Researcher: The target is UPF0102 protein A3J66_02850 from Candidatus Magasanikbacteria: MEKQLVGKRGEQAAALFLQQKGYEVVGMNYFVRGGEIDIIAWDLSGGEQTLCFVEVKTRKHQDGSAERATNYLKLKRIFRAARFYCVRERIDTSVTPIRFEHVSVCGAEAGGRFEISHYIIPVD

The starting antibody Fv, numbered sequentially along each chain, is: VH: QVQLQQSGGGLVQPGGSMKIFCAASGFNFSDYIMDWVRQSPEKGLEWVAEIKDKLLDYETYYAESVKGRFTITRDDSKSRMSLQMNSLRAEDTGIYYCSGDYDIYNYWGQGTTVTVSS VL: DIQLTQTPLSLPVSLGDQASISCRSSQSLPYYYSGSPLHWYLQKPGQSPKLLIYKASERESGVPDRFSGSGSGTDFTLKISSVEAEDLGVYFCSQFRSGLTFGGGTKLEIK

The predicted pose of the binder on its target:
């Protein structure tokens, strides 16, 4: 219960952070069998609209090594869900830029401030 | 249009082996996670085995009751899935269904009866 | 493993009655913006299960509006506002959040 509540606050903080950076959030907690995405948003901060699929990690402390090992397995699930989203929403990926991103939300059990790190996930 | 056509099955003695098949048409089979689910009067619907799609490395998972005895495989080029069943027991008796899942699309085969009896 | 418990096991009705079937999950199923990872199926005699309600609350194409699904977390309900003869059979819930598991079934039958 408390861990789920902290995770939910972390996802909300990530969504607000992205909105403040000029993203338009269009979905949260997207789930299909074999895949899930925490946040789906359009990056409108530049001139070109990019559809972003964002994983959110909420932690009391940063731990990059454990995240890296888990992320490969998690990435395949994110890719599967992103493919379904694009098909369902009729996104033509030949003309729509797609990006995968990571938002790390660290620190607070309190409803106060979070330390937020935001990365583009390289896709190869 | 969309079909999961099953074949195989029948009567087999305890300790015996059998292979059952599921052939797909009308959809892109390689995109689907595939399952075998069996049904008996005693246990109702019971999940048996699952094989992931190519994106998820064709990883396989088995119910504890069949682990080590059953093997699920798929051949995406033939749009076909199979279940090899070894060391069969009376409790493996039932109607076996193949099922495919792709987001909100959920398809089931017609069922194949497997009877394990002396 | 997530276990699903259906009640009742048998639900005798008269045609035109309301019917309500419960599915309780041993673990809370996550809610996402389009619903929960729980489906409802109807199996008529001699047939394979057929999807009625997906993601707890959405009717499959061709399913009459007398069927409705609701619930979240651990408690889910399928309701039929006015039972017709074609609705008779066995109803199953299924979760797909962690593996694939099924409820024990509820037989809807005439009194």
């Amino acid at each position: 219960m408390e861990k789920q509540l902290v995770g939910k606050r972390g996802e909300q903080a990530a969504a607000l952070f992205l909105q403040q950076k000029g993203y338009e959030v269009v979905g949260m907690n997207y789930f299909v069998r074999g895949g899930e995405i925490d946040i789906i948003a359009w990056d409108l901060s530049g001139g070109e609209q990019t559809l972003c699929f964002v994983e959110v990690k909420t932690r009391k402390h940063q731990d990059g090594s454990a995240e890296r090992a888990t992320n490969y397995l998690k990435l395949k699930r994110i890719f599967r869900a992103a493919r379904f989203y694009c098909v369902r929403e009729r996104i033509d990926t030949s003309v729509t830029p797609i990006r995968f991103e990571h938002v790390s939300v660290c620190g607070a059990e309190a409803g106060g401030r979070f330390e937020i790190s935001h990365y583009i996930i390289p896709v190869d | 249009q969309v079909q999961l056509q099953q074949s195989g099955g029948g009567l087999v003695q305890p300790g015996g082996s059998m292979k059952i098949f599921c052939a797909a048409s009308g959809f892109n089979f390689s995109d689907y996670i595939m399952d075998w689910v069996r049904q008996s009067p005693e246990k109702g619907l019971e999940w048996v085995a699952e094989i992931k799609d190519k994106l998820l490395d064709y990883e396989t998972y088995y119910a504890e009751s069949v682990k080590g005895r059953f093997t699920i495989t798929r051949d995406d080029s033939k749009s076909r899935m199979s279940l090899q069943m070894n060391s069969l027991r009376a409790e493996d008796t039932g109607i076996y269904y193949c099922s495919g899942d792709y987001d909100i699309y959920n398809y089931w085969g017609q069922g194949t009866t497997v009877t394990v009896s002396s | 493993d997530i276990q699903l418990t259906q009640t009742p096991l048998s639900l005798p009705v008269s045609l035109g009655d309301q019917a309500s079937i419960s599915c309780r999950s041993s673990q809370s199923l996550p809610y996402y913006y389009s619903g929960s990872p729980l489906h409802w199926y109807l199996q008529k005699p001699g047939q394979s299960p057929k999807l009625l309600i997906y993601k707890a609350s959405e009717r499959e194409s061709g399913v009459p509006d007398r069927f409705s699904g609701s619930g979240s977390g651990t408690d889910f309900t399928l309701k039929i506002s006015s039972v017709e003869a074609e609705d008779l059979g066995v109803y199953f819930c299924s979760q797909f959040r962690s593996g694939l598991t099924f409820g024990g079934g509820t037989k809807l039958e005439i009194k």

Modeller: All structures and binding changes here are computed, not measured.

Researcher: With heavy-chain L to F at position 55, plus light-chain P to Q at 30 and S to G at 34, does the binder hold on differently?

Modeller: Yes, its predicted hold is far weaker. Heavy-chain L55, in CDR-H2, originally rests against target F79 and R80, while neither light-chain residue makes steady contact. The variant has no reliable pose, leaving the cause unclear.

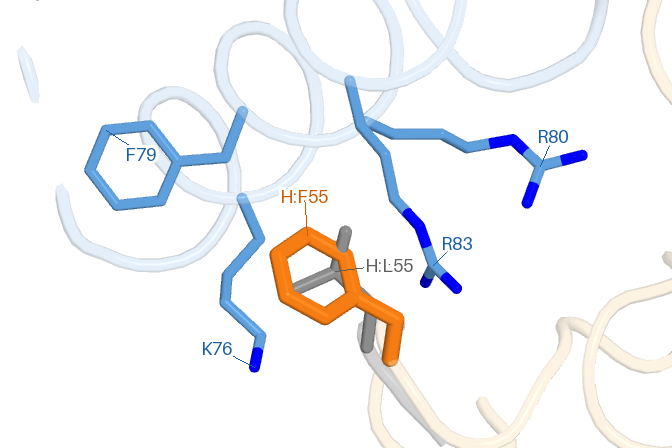
Heavy-chain L to F at 55 near target K76, F79, R80 and R83, with the old side chain gray, the new orange and the target blue. Throughout, dashed lines are the polar contacts of just the one model drawn; the text goes by what most predictions agree on, which may be fewer bonds.

Researcher: Do heavy-chain L to Y at position 55, light-chain R to Q at 97 and light-chain L to D at 100 make a better or worse binder?

Modeller: A far worse one, as predicted, with no dependable pose. Glutamine cannot keep light-chain R97's salt bridge to target E36, which may contribute.

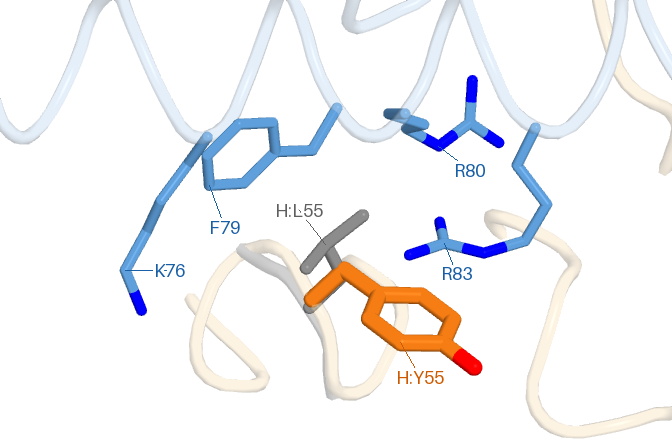
Heavy-chain L to Y at 55 near target K76, F79, R80 and R83.

Researcher: Do heavy-chain I to D at position 33 and L to W at 56, with light-chain K to V at 55, tighten or loosen the modelled complex?

Modeller: They loosen it greatly, leaving no trustworthy pose. Heavy-chain I33 lies against target R33 and R80, and heavy-chain L56 against target G34, K76, R77 and R80. Disturbing that packing may outweigh removing light-chain K55's positive charge near target R88.

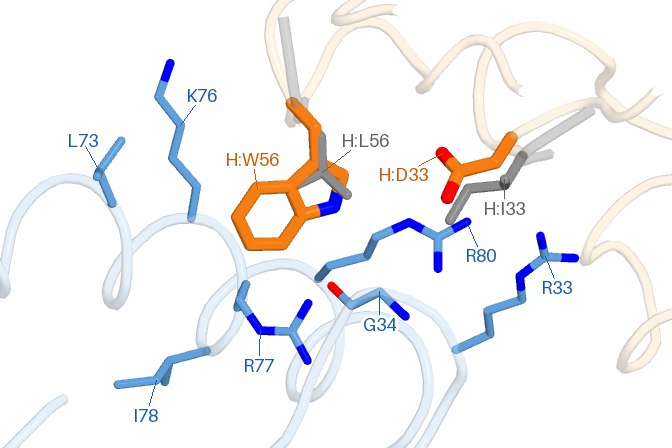
Heavy-chain L to W at 56 and I to D at 33, overlaid on the earlier pose near target R33, K76, R77 and R80.

Researcher: I can only afford improvements. Does heavy-chain E to H at position 50, L to D at 55 and D to W at 57 qualify?

Modeller: It doesn't; predicted binding plummets and the pose is uncertain. Heavy-chain E50 and D57 pair with target R33 and K76, so losing both acids is a plausible cause.

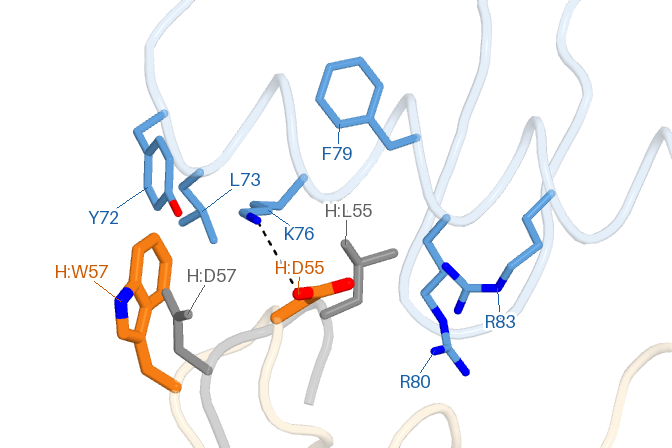
Heavy-chain L to D at 55 and D to W at 57 near target K76, F79 and R80.

Researcher: Does the hold change with heavy-chain D to Y at position 57 and D to K at 103, plus light-chain R to I at 97?

Modeller: Yes, it is predicted to weaken drastically, with no settled pose. The old residues form salt bridges to target K76, R88 and E36, respectively, and heavy-chain K103 would probably repel that arginine.

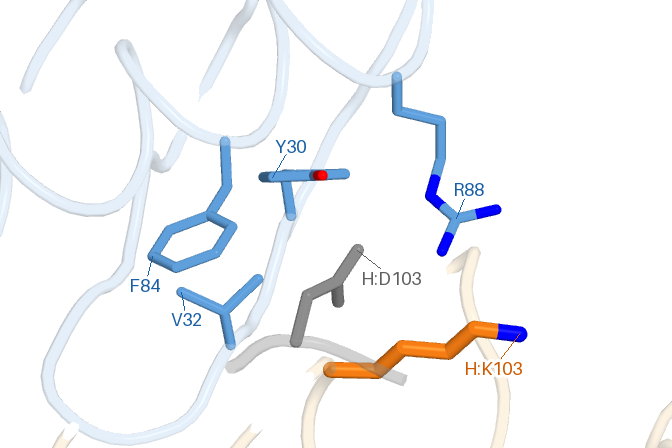
Heavy-chain D to K at 103 near target V32, F84 and R88.

Researcher: Is the binder better or worse with light-chain Y to S at position 31, Y to I at 33 and S to G at 34?

Modeller: Predicted to be better, so this becomes the working design. In CDR-L1, Y33 touches only target Y30, whereas I33 lies along target G27 through Y30 and forms a backbone hydrogen bond with N29. Light-chain S31 and G34 make no steady contact, but smaller residues may let the loop approach this strand.

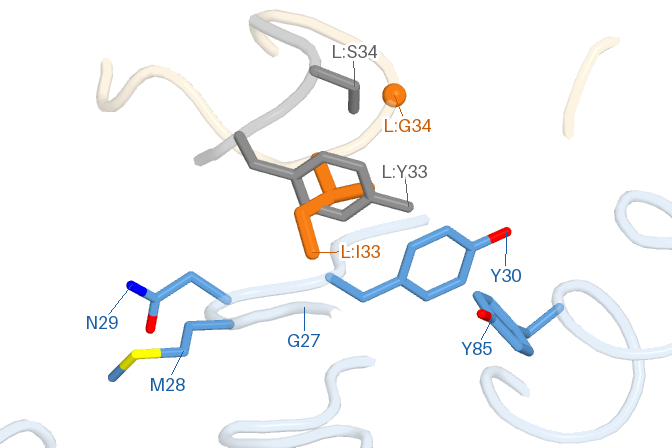
Light-chain Y to I at 33 and S to G at 34 near target G27, M28, N29 and Y30.

Researcher: Does the modelled complex tighten or loosen with heavy-chain I to M at position 33 and D to E at 57, plus light-chain Y to K at 32?

Modeller: It loosens sharply. Both heavy-chain replacements keep their contacts, and light-chain K32 adds a salt bridge to target E36. However, light-chain I33 loses its bond to target N29 and its contact with Y30, and heavy-chain D31 its hydrogen bond to target R80. Those losses may outweigh the new pairing.

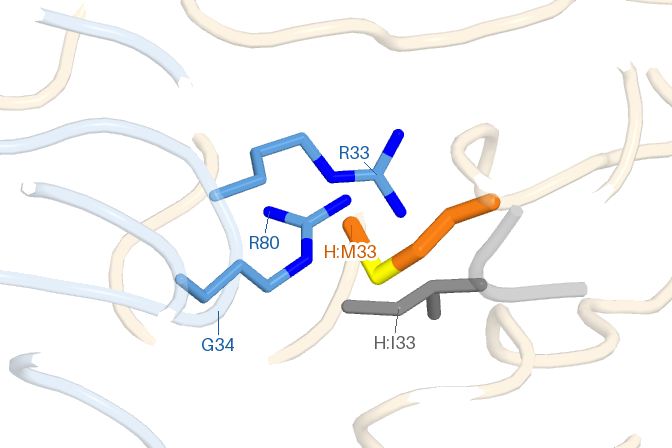
Heavy-chain I to M at 33 near target R33, G34 and R80.

Researcher: Does light-chain I to Y at position 33, F to Y at 96 and R to K at 97 earn a place in my budget?

Modeller: It doesn't; predicted binding is flat, so the working design stays. Light-chain Y33 keeps the backbone bond to target N29, suggesting isoleucine is not essential. In CDR-L3, Y96 preserves packing against target F31 and R33, and K97 rests on target F31.

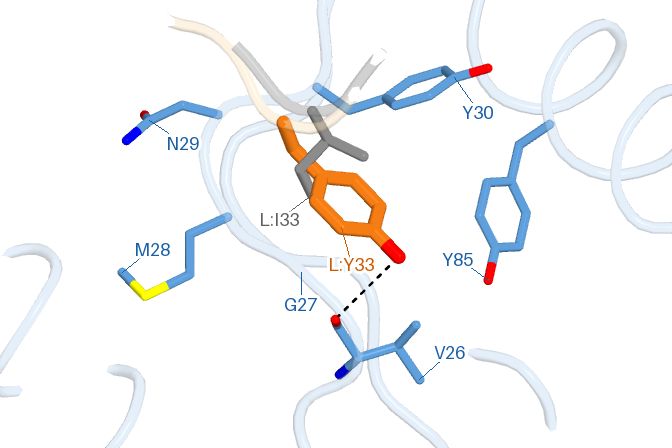
Light-chain I to Y at 33 near target G27, N29 and Y30.

Researcher: With heavy-chain E to L at position 50 and D to I at 53, plus light-chain Y to N at 32, does it hold differently?

Modeller: Yes, the predicted hold is much poorer, without a credible pose. Hydrophobic side chains cannot replace the salt bridges to target R33 and R80, and light-chain N32 offers less surface than tyrosine for target N29 and F31.

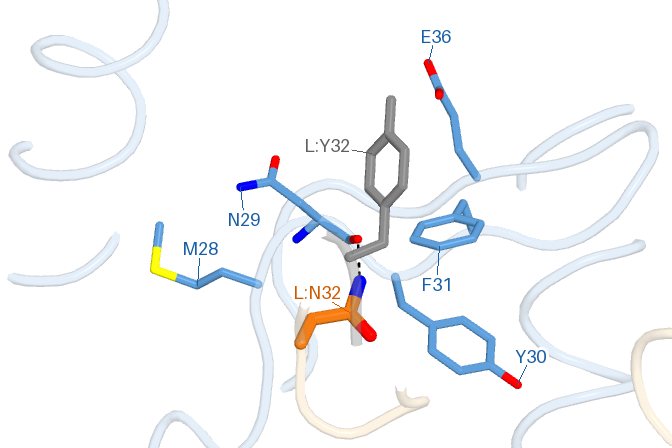
Light-chain Y to N at 32 near target N29, F31 and E36.

Researcher: Better or worse with heavy-chain L to F at position 55 and D to A at 103, plus light-chain F to H at 96?

Modeller: Far worse in the prediction, with the pose unresolved. Alanine removes CDR-H3's salt bridge to target R88, and histidine puts a more polar ring where light-chain F96 meets target F31 and R33. Either could contribute.

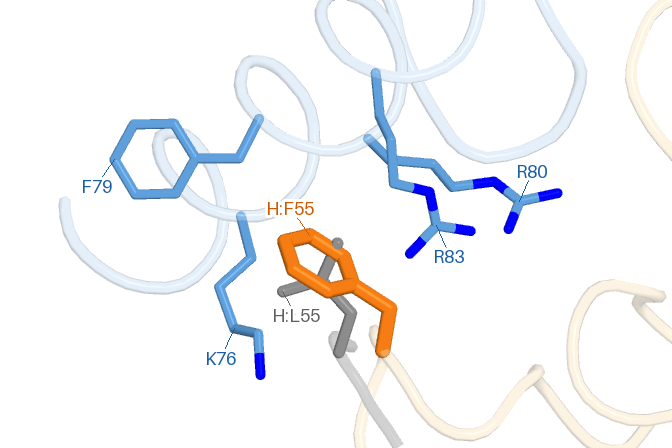
Heavy-chain L to F at 55 near target K76, F79, R80 and R83.

Researcher: Do heavy-chain K to E at position 52 and L to F at 55, with light-chain P to Q at 30, tighten or loosen the modelled complex?

Modeller: They tighten it, giving the new working design. Heavy-chain K52 sits near the like-charged target R77, whereas E52 forms a salt bridge with it, and heavy-chain Y61 gains a hydrogen bond there. Heavy-chain F55 trades target F79 for K76, and light-chain Q30 and S31 hydrogen-bond to target N29, although heavy-chain D31 loses target R80 and R83. Since the substitutions at 55 and 30 also appear in the first variant, relieved repulsion or the altered CDR-L1 may explain the difference.

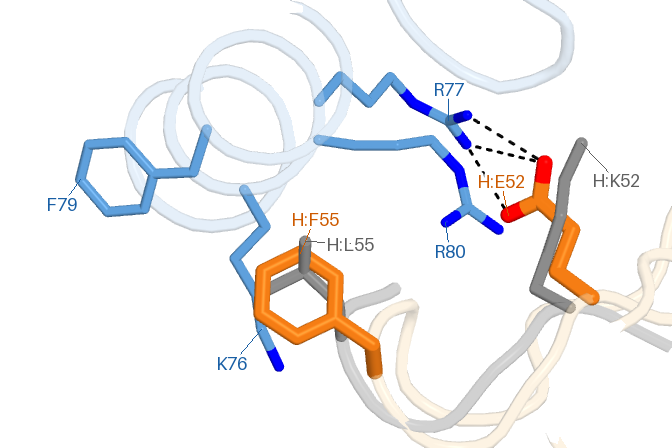
Heavy-chain L to F at 55 and K to E at 52 near target K76, R77, F79 and R80.

Researcher: Is heavy-chain L to K at position 56 and Y to R at 105, with light-chain Y to T at 32, worth funding?

Modeller: No; predicted binding goes down. Heavy-chain K56 gives up much of leucine's packing and brings positive charge beside target R77, whose salt bridge to heavy-chain E52 disappears. That probably hurts. Heavy-chain R105 makes no steady contact, while light-chain T32 keeps the backbone bond to target M28.

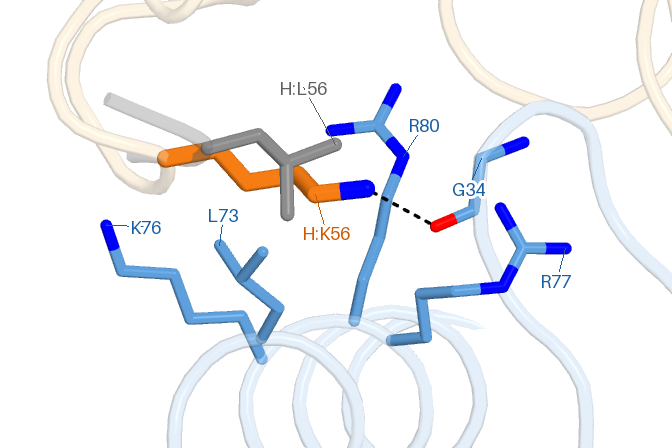
Heavy-chain L to K at 56 near target G34, K76 and R77.

Researcher: Does heavy-chain D to P at position 101, with light-chain Q to N at 30 and S to N at 31, alter the hold?

Modeller: Yes, predicted hold drops steeply, and no convincing pose emerges. Proline removes a salt bridge to target R33 and may distort CDR-H3. The light-chain substitutions also replace two hydrogen-bond partners of target N29.

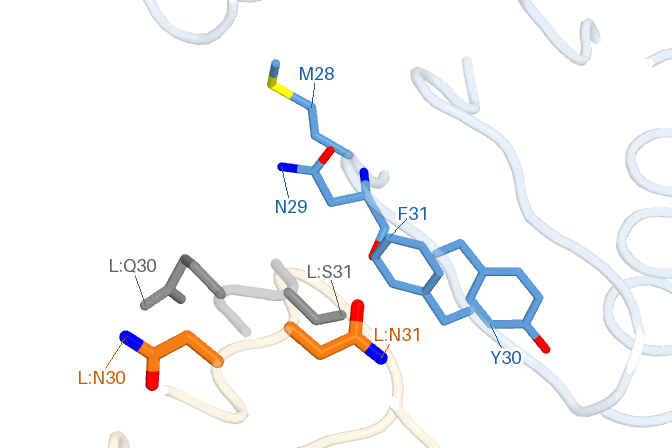
Light-chain S to N at 31 and Q to N at 30 near target N29 and F31.

Researcher: Do heavy-chain E to Y at position 50 and Y to W at 102, with light-chain P to I at 37, make it better or worse?

Modeller: Much worse, by prediction. Heavy-chain W102 keeps target F84 and adds V87, and light-chain I37 still meets target F31. But heavy-chain Y50 only leans on target R33, and heavy-chain E52 switches from target R77 to R80. Extra packing apparently cannot replace the charge pairing.

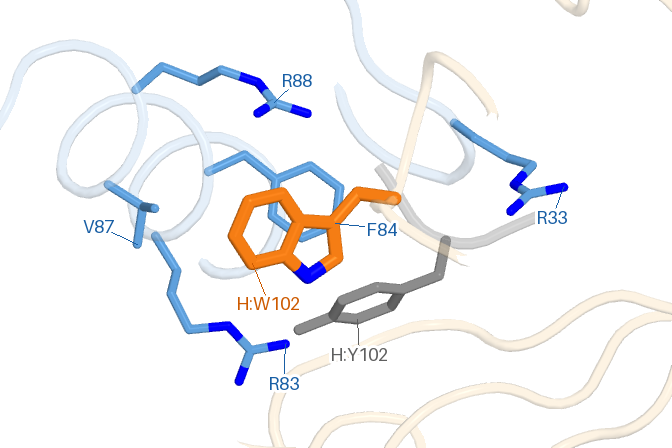
Heavy-chain Y to W at 102 near target R33, F84 and V87.

Researcher: Is the modelled complex tighter or looser with heavy-chain E to L at position 52, plus light-chain I to Y at 33 and E to Q at 60?

Modeller: Neither; it is about unchanged, and the working design stays. Heavy-chain L52 only grazes target R77, while light-chain Y33 leaves target V26 through M28 and hydrogen-bonds to R88 and E89. Light-chain 60 has no steady contact either way. Perhaps these changes offset, or heavy-chain 52 mainly needs to avoid positive charge.

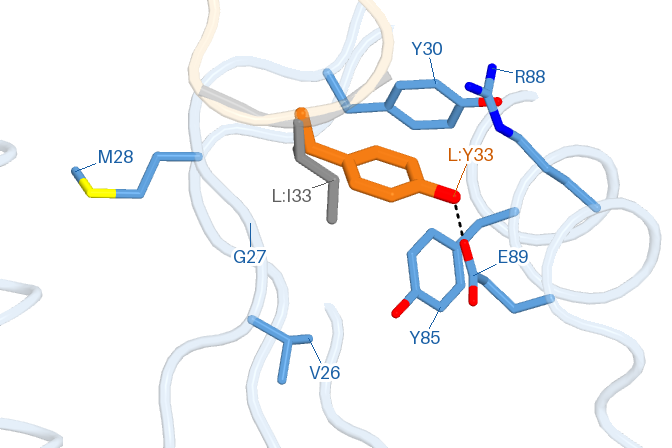
Light-chain I to Y at 33 near target Y30, Y85, R88 and E89.

Researcher: Does heavy-chain E to Y at position 50 and D to G at 57, with light-chain S to N at 31, qualify for my budget?

Modeller: It doesn't; predicted binding falls heavily. The salt bridges to target R33 and K76 at those positions vanish. Light-chain N31 still touches target N29 and F31, but CDR-L1 loses hydrogen bonds to target M28 and N29, so both chains probably contribute.

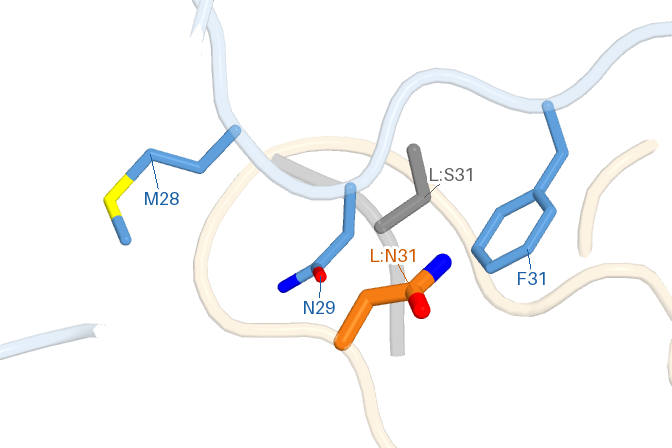
Light-chain S to N at 31 near target M28, N29 and F31.

Researcher: Which design is best overall, and what does this target want?

Modeller: The working design, predicted to bind far better than the start, with a confidently modelled interface: VH: QVQLQQSGGGLVQPGGSMKIFCAASGFNFSDYIMDWVRQSPEKGLEWVAEIEDKFLDYETYYAESVKGRFTITRDDSKSRMSLQMNSLRAEDTGIYYCSGDYDIYNYWGQGTTVTVSS VL: DIQLTQTPLSLPVSLGDQASISCRSSQSLQSYIGGSPLHWYLQKPGQSPKLLIYKASERESGVPDRFSGSGSGTDFTLKISSVEAEDLGVYFCSQFRSGLTFGGGTKLEIK

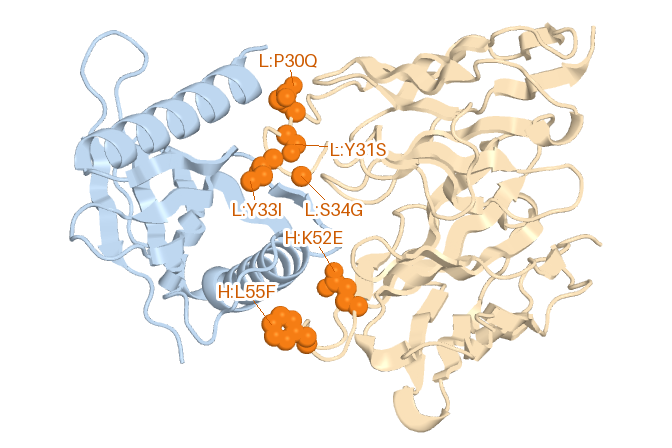
The final complex, with the target pale blue, the binder pale orange and changed side chains as orange spheres.

The predictions favor acids facing the target's basic residues: heavy-chain D35, E50 and D101 around R33, D53 at R80, D57 at K76 and D103 at R88. Heavy-chain 52, facing target R77, suits glutamate, though leucine appears tolerable. Hydrophobic packing comes from heavy-chain F55 and L56 on the target's helix, heavy-chain Y102 on target F84, and light-chain F96 on target F31.

They also favor a CDR-L1 that hydrogen-bonds along target M28 and N29, through light-chain Q30, S31 and Y32, with isoleucine or tyrosine at 33. They disfavor stripping the acids around target R33, K76, R80 or R88, placing lysine near target R77, and disrupting those loop bonds. Because every variant combines substitutions, each single-position preference remains an inference.